# Editing a nanobody against a PocR domain-containing protein

Target sequence: MRLTDIAPLETWRELEKKINARSGLNASVFDAEGIRITDYVNWANKLCPAIKGNEKGQSYICAVAHQNIAAQAAKTGRPVIETCDAGMLKLVVPIFINGDFLGVAGGCGCIGPDEAVDTFMISKTTRINAKKLLELAEEIPLMTRDVAVSNAGYIENEIVRLTRLLDKNLMKNPN

Starting nanobody: QVQLQESGGGLVQAGGSLRLSCAASGNLFSRYWMGWYRQAPGKEREFVAAISKSGTTVYADSVKGRFTISRDNAKNTVYLQMNSLKPEDTAVYYCASVQFGYWGQGTQVTVSS

Predicted structure:
């Protein structure tokens, strides 16, 4: 079963828009293989597009952190709130149907009050100039852990609502 | 609060191997990049290798293919396996968490020809 068996692709894109509007995060829905299923973009900050637009930044900072954090969510069955390898907050909520892990919904791109962006190691990884990275990092929005937990709960509730829509459709068409 | 302690340095013949360890105390070790830096006499401290909490590694060009950084988050320890050592690798080696400004005291590595 895939995420598009639960709801149309546009419904997942609308979820990303809702997550972004509520939280300010770079919102994304990923399948079980860690591939984004949509193309919605509204950046939380100026730094994340620079990292993701760099081949080594996407591969060694963003994707590896996602794979690790998504695997934690799949294993525990619970939301995960961690930092990505750039030092910014990343939260994911796992999506299950009948015990099968289908993917995650979540977001990244804010920073916790006790966290810092590691512009030194981003520069070493991507070869982007460190002064440029400092400029790009100037207006990263803050998010406390309590707010992150609240956003994860919101995403969980939206996932429950979407899975109840599947159940309604099955009852409506009982074959 | 976070304290970093290096060990495993010493004298080794060119072509030999050493394994450095960095034990960290405190609760921030497993969240961020940990790295190795070195300083030879009369030179500035230079980057050697780093590893992220997710396991991504970055190496200086001069050590790539010869050195391997790894971490054990359960033991709060970072390792640097140094193979095919050259006299140019002679330096004091420092463990660091650059994001938080923590540095170890250093361990001497001396590679004889």
């Amino acid at each position: 079963m895939r995420l598009t068996d639960i709801a149309p692709l546009e419904t997942w894109r609308e979820l990303e828009k809702k997550i972004n509007a509520r939280s300010g995060l770079n919102a994304s829905v990923f399948d079980a293989e860690g591939i984004r299923i949509t193309d919605y973009v509204n950046w939380a900050n100026k730094l994340c597009p620079a990292i993701k637009g760099n081949e080594k930044g996407q591969s060694y900072i963003c994707a590896v952190a996602h794979q690790n954090i998504a695997a934690q969510a799949a294993k525990t069955g619970r939301p995960v709130i961690e930092t990505c390898d750039a030092g910014m907050l990343k939260l994911v909520v796992p999506i299950f149907i009948n015990g099968d892990f289908l993917g995650v919904a979540g977001g990244c791109g804010c920073i916790g009050p006790d966290e810092a962006v590691d512009t030194f190691m981003i520069s070493k990884t991507t070869r982007i100039n460190a002064k440029k990275l400092l400029e790009l990092a100037e207006e990263i929005p803050l998010m406390t852990r309590d707010v992150a937990v609240s956003n994860a709960g919101y995403i969980e509730n939206e996932i429950v609502r979407l899975t109840r829509l599947l159940d309604k459709n099955l009852m409506k068409n009982p074959n | 609060q976070v304290q970093l302690q290096e060990s495993g340095g010493g004298l080794v013949q060119a072509g030999g191997s050493l394994r450095l360890s960095c034990a960290a105390s405190g609760n921030l070790f497993s969240r961020y990049w940990m790295g190795w830096y070195r300083q030879a006499p009369g030179k500035e401290r230079e980057f050697v290798a780093a590893i992220s909490k997710s396991g991504t590694t970055v190496y200086a060009d001069s050590v790539k293919g010869r050195f391997t950084i790894s971490r054990d988050n359960a033991k709060n320890t970072v390792y640097l396996q140094m193979n095919s050592l050259k006299p140019e690798d002679t330096a004091v080696y420092y463990c660091a968490s650059v994001q938080f400004g923590y540095w170890g005291q250093g361990t001497q590595v001396t590679v004889s020809s």

The target was a PocR domain-containing protein from the Olavius algarvensis Delta 1 endosymbiont. Its site comprised a helical patch from Y60 to I69, a strand and loop from E82 to D85, and an acidic loop from D114 to D118 leading into a helix bearing F120 and M121.

All edits were in the nanobody's binding loops: CDR1 (positions 31–33 here), CDR2 (50–56) and CDR3 (99–100). Numbering is sequential along each chain. Structures and outcomes alike were computed, and none was tested experimentally.

## Mutant 1: S52A+S54I

S52A+S54I scored far below the starting design. Both serines had hydrogen-bonded to target D85, which alanine and isoleucine side chains cannot do. The mutant could not be placed reliably, so blaming the lost hydroxyls is an inference.

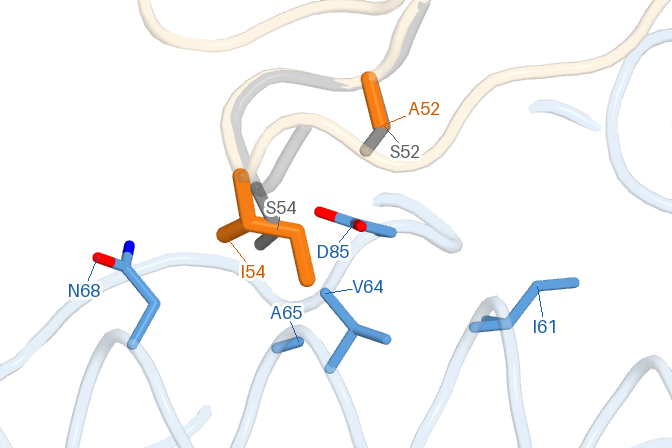
S52A+S54I laid onto the earlier pose, with old side chains gray, new ones orange and target residues, including V64 and D85, blue. Only one of the repeated predictions is pictured each time, with dashes for its possible hydrogen bonds; the text follows the consensus of the predictions, so the two can differ.

## Mutant 2: Y32W+S54Y

Y32W+S54Y made the modelled interaction much stronger and became the best design so far. Y54 gave up serine's hydrogen bond to target D85, but lay against target V64, A65, N68, I69, C84 and D85 and bonded to the target's T83 backbone. W32 lost tyrosine's bond to target E115. The broad ring at 54 probably filled space that serine left open, though the edits were not separated.

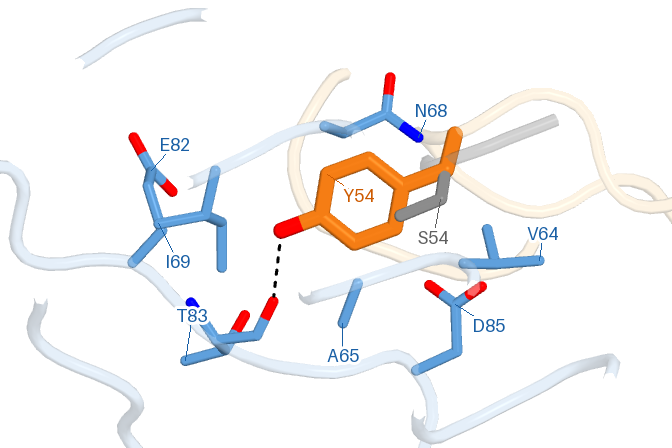
S54Y among target V64, N68, I69 and T83.

## Mutant 3: R31Y+S52Y

R31Y+S52Y was far less likely to bind, by the model, and had no dependable pose. It removed R31's salt bridge to target E115 and replaced the small serine bonded to target D85, where a ring may not fit.

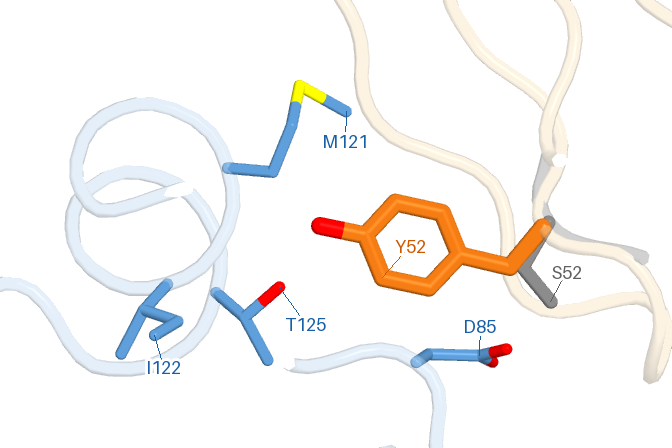
S52Y near target D85, M121 and T125.

## Mutant 4: Y54L+F100L

With Y54L+F100L, the modelled interaction weakened sharply, leaving the binder's placement uncertain. Leucine lacks the flat ring and hydroxyl that Y54 had used, a plausible cause, but F100's contact with target A116 was also at stake.

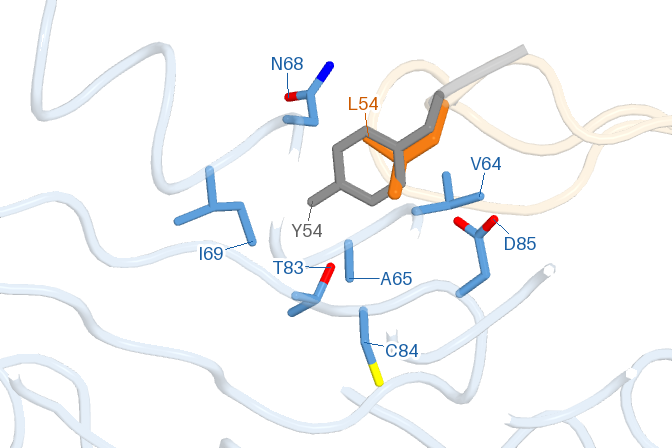
Y54L beside target V64, I69 and T83.

## Mutant 5: W32Y+T56N

W32Y+T56N scored about level with the best design so far and was not kept. Where T56 had made only glancing contact, N56 hydrogen-bonded to target D85 and the target's Y60 backbone. Y32 just brushed the acidic loop. The new bonds may merely have repaid the cost of shedding water.

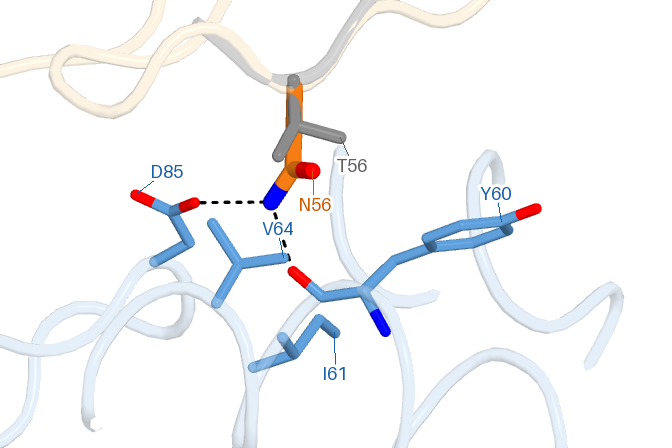
T56N near target Y60, V64 and D85.

## Mutant 6: W32N+Q99F

The model rated W32N+Q99F less likely to bind. Unlike W32, N32 bonded to target T83 and C84, but F99 lost glutamine's bond to the target's V117 backbone, and binder K53 lost its bond to the target's T83 backbone. Those losses may have outweighed the gains.

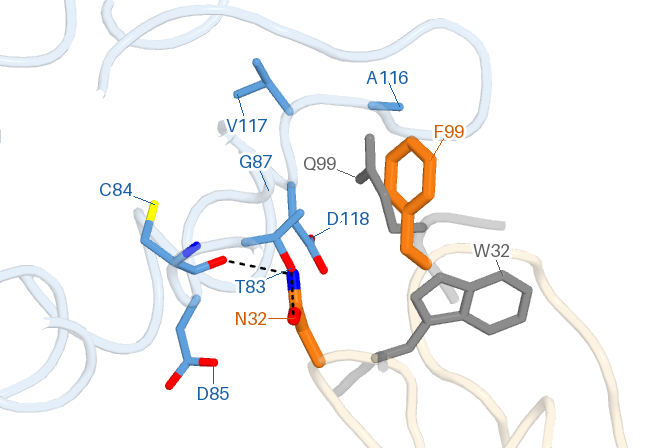
W32N+Q99F with target T83, C84, V117 and D118.

## Mutant 7: F100V

F100V scored above the best design so far and was carried forward. Phenylalanine had rested against target A116, whereas the smaller valine made no consistent contact. The contacts do not explain the gain.

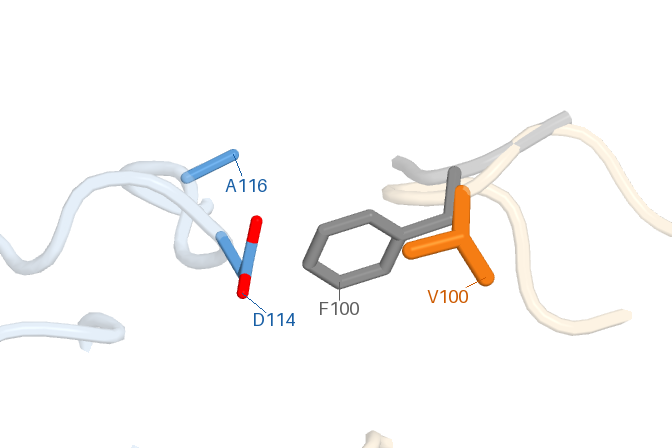
F100V near target D114 and A116.

## Mutant 8: K53R+Y54D

Predicted binding fell steeply with K53R+Y54D, and no trustworthy pose emerged. K53 had bonded to target E82 and T83. Aspartate replaced the ring at 54 with a negative charge near target E82 and D85, which probably repelled it.

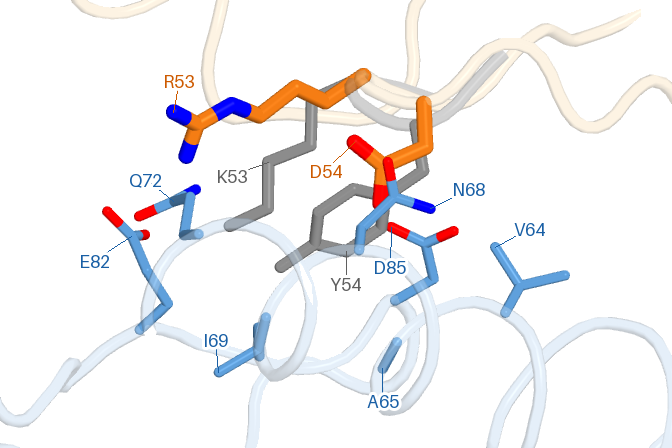
K53R+Y54D laid onto the earlier pose, near target N68, E82 and D85.

## Mutant 9: S52R+Y54M

S52R+Y54M scored far lower, with the complex left unresolved. Arginine could in principle pair with target D85, but may be too large for serine's place. Methionine could not supply Y54's hydrogen bond to the target's T83 backbone.

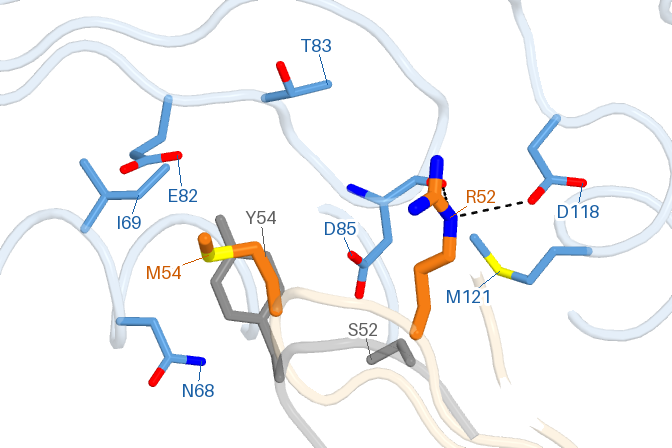
S52R+Y54M with target I69, T83, D85 and M121.

## Mutant 10: K53N

K53N alone made binding much less likely, by the model. Lysine had formed a salt bridge with target E82 and hydrogen bonds to target T83's backbone and side chain. Neutral asparagine was presumably too short to substitute, though its position could not be established.

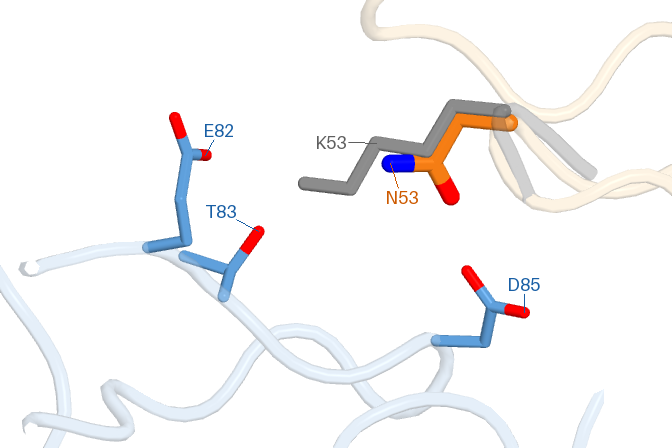
K53N laid onto the earlier pose, beside target E82, T83 and D85.

## Mutant 11: K53H

K53H greatly weakened the modelled interaction. Histidine only grazed target T83 and D85 and kept none of lysine's bonds, suggesting a need for a long, flexible hydrogen-bond donor.

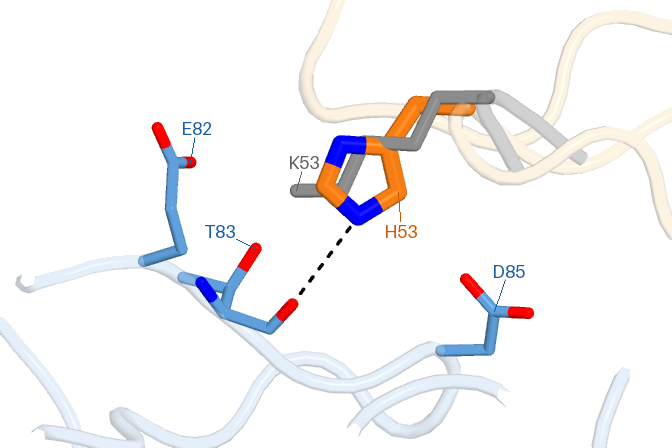
K53H beside target E82, T83 and D85.

## Mutant 12: W32Y+T56V

The modelled interaction grew stronger with W32Y+T56V, and both edits were kept. T56 had touched target Y60, while V56 also reached target V64, plausibly because a methyl suits that nonpolar patch better than a hydroxyl. Y32 only skimmed target E115, where W32 had by now settled. Neither edit was tested alone. Binder K53 lost its salt bridge to target E82, so that pairing appeared dispensable.

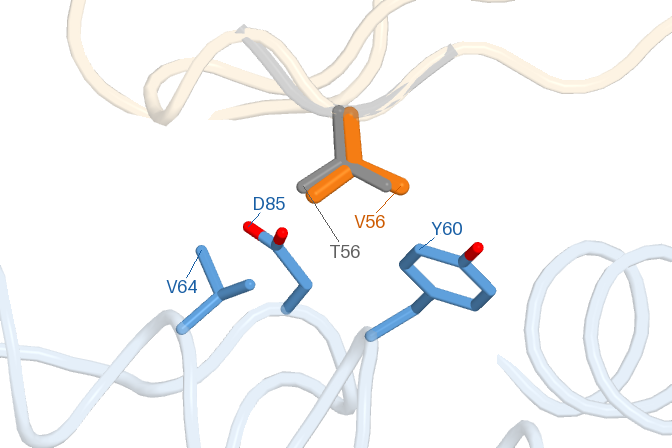
T56V near target Y60, V64 and D85.

## Mutant 13: Y32A+K53R

Y32A+K53R scored far below the best design so far. R53 regained the salt bridge to target E82 and still bonded to target T83's side chain, but lost the backbone bond. Positive charge was apparently not enough, although removing the lightly contacting ring at 32 may also have hurt.

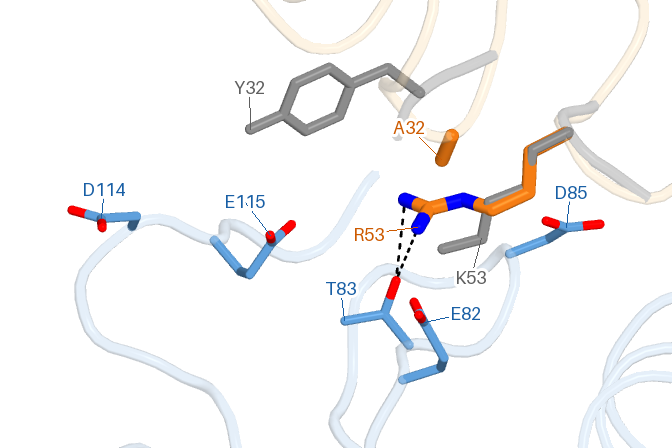
Y32A+K53R with target E82, T83, D85 and E115.

## Mutant 14: A50V+Y54N

By the model, A50V+Y54N was much less likely to bind, and its orientation was unclear. Valine may have crowded target M121, which A50 had touched, while asparagine probably could not cover tyrosine's broad footprint.

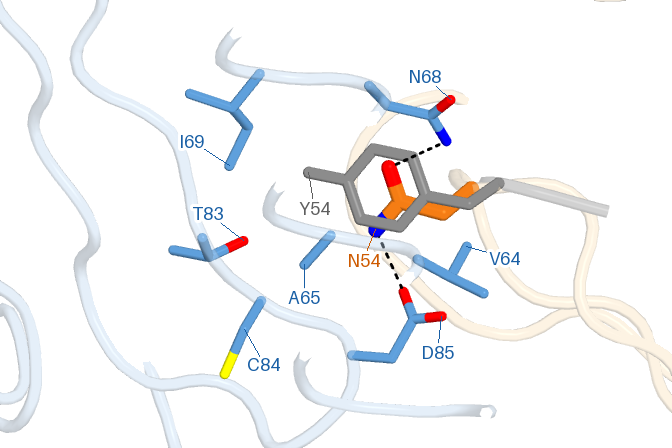
Y54N among target V64, N68, I69 and T83.

## Mutant 15: R31Y

R31Y left the modelled interaction far weaker. The salt bridge to target E115 vanished, tyrosine found no lasting contact, and binder Y54 slipped off target I69. This single edit suggested that charge pairing with the acidic loop mattered.

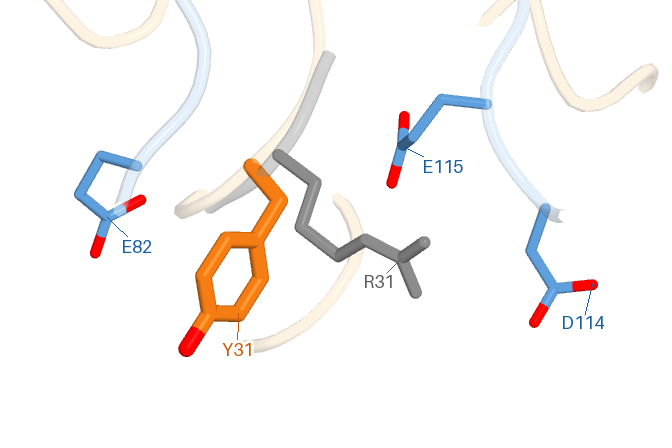
R31Y near target E82, D114 and E115.

## Mutant 16: Q99V

Q99V left the score essentially unchanged and was not adopted. Valine lost glutamine's hydrogen bond to the target's A116 backbone but sat against target A116 and D118, apparently an even trade.

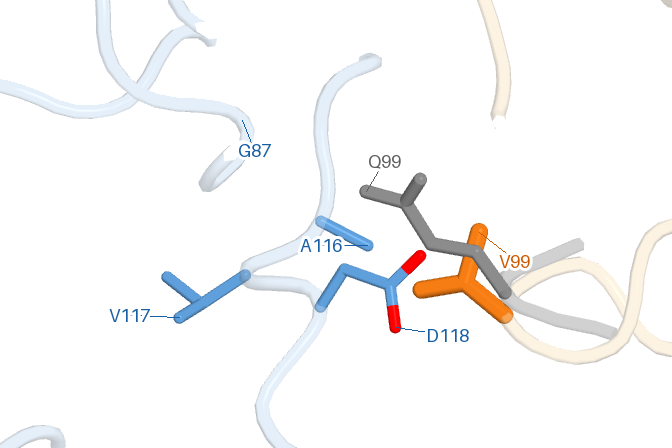
Q99V beside target A116, V117 and D118.

## Mutant 17: W33R+V56I

W33R+V56I scored below the best design so far. R33 formed a salt bridge with target D118 and touched target F120, but surrendered tryptophan's bond to the target's D85 backbone. Although I56 reached target M121, binder positions 33, 47 and 50 all lost contact with it. The new charge pair seemingly could not repay the disturbed packing.

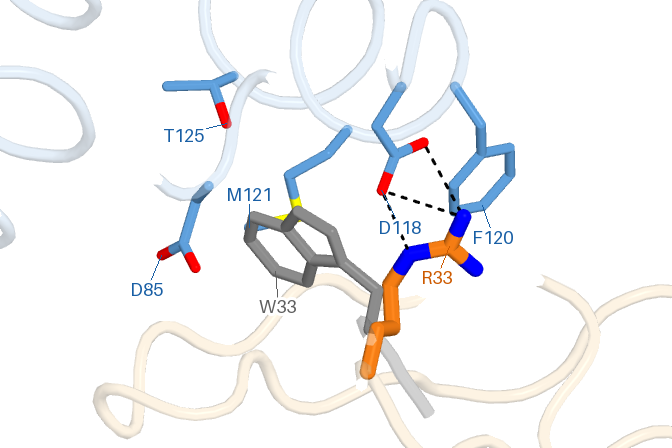
W33R with target D85, D118, F120 and M121.

## Mutant 18: Y54S+V56T

Y54S+V56T made the modelled interaction much weaker. Restoring these starting residues recovered hydrogen bonds to target D85 and the target's Y60 backbone, but sacrificed most of Y54's contacts. Covering the helical patch seemed to matter more than those bonds.

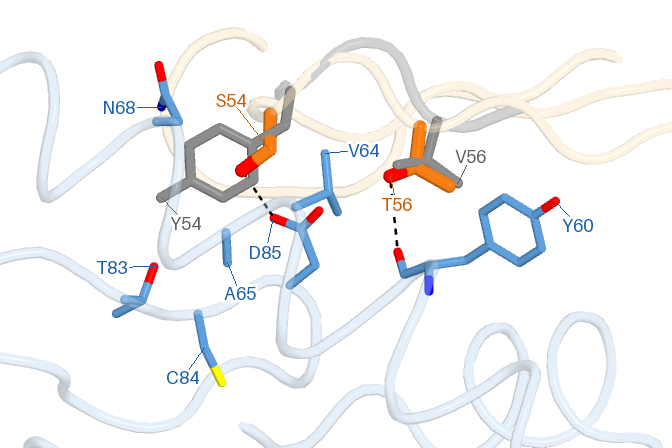
Y54S+V56T near target Y60, V64, T83 and D85.

## The final design and what the target wants

The best design overall was mutant 12, which carried S54Y+T56V+F100V and scored far above the start, with a confidently predicted interface.

Final sequence: QVQLQESGGGLVQAGGSLRLSCAASGNLFSRYWMGWYRQAPGKEREFVAAISKYGVTVYADSVKGRFTISRDNAKNTVYLQMNSLKPEDTAVYYCASVQVGYWGQGTQVTVSS

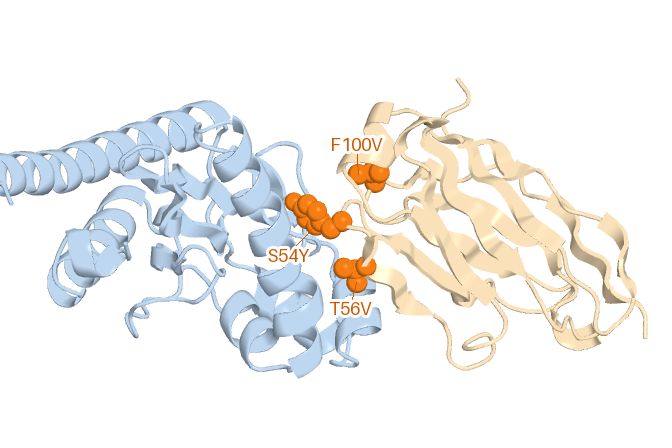
The final complex, with the target pale blue, the binder pale orange and side chains changed from the start as orange spheres.

The predictions favored a CDR2 with small, polar S52 at target D85, K53 reaching the target's T83 backbone, Y54 spanning helix and strand, and nonpolar V56 against target Y60 and V64. In CDR1, they favored positive R31 opposite target E115 and aromatic W33 against target D85 and M121. The unedited framework residues Y37, F47 and V58 covered the target's F120–T125 helix. In CDR3, position 99 accepted glutamine or valine, and 100 preferred valine to phenylalanine.

The predictions argued against replacing R31 or K53, as single edits showed. Paired edits, less conclusively, also warned against changing S52 or removing the rings at 33 and 54. Extra hydrogen bonds and salt bridges did not reliably improve predicted binding, especially when existing packing or backbone bonds were lost.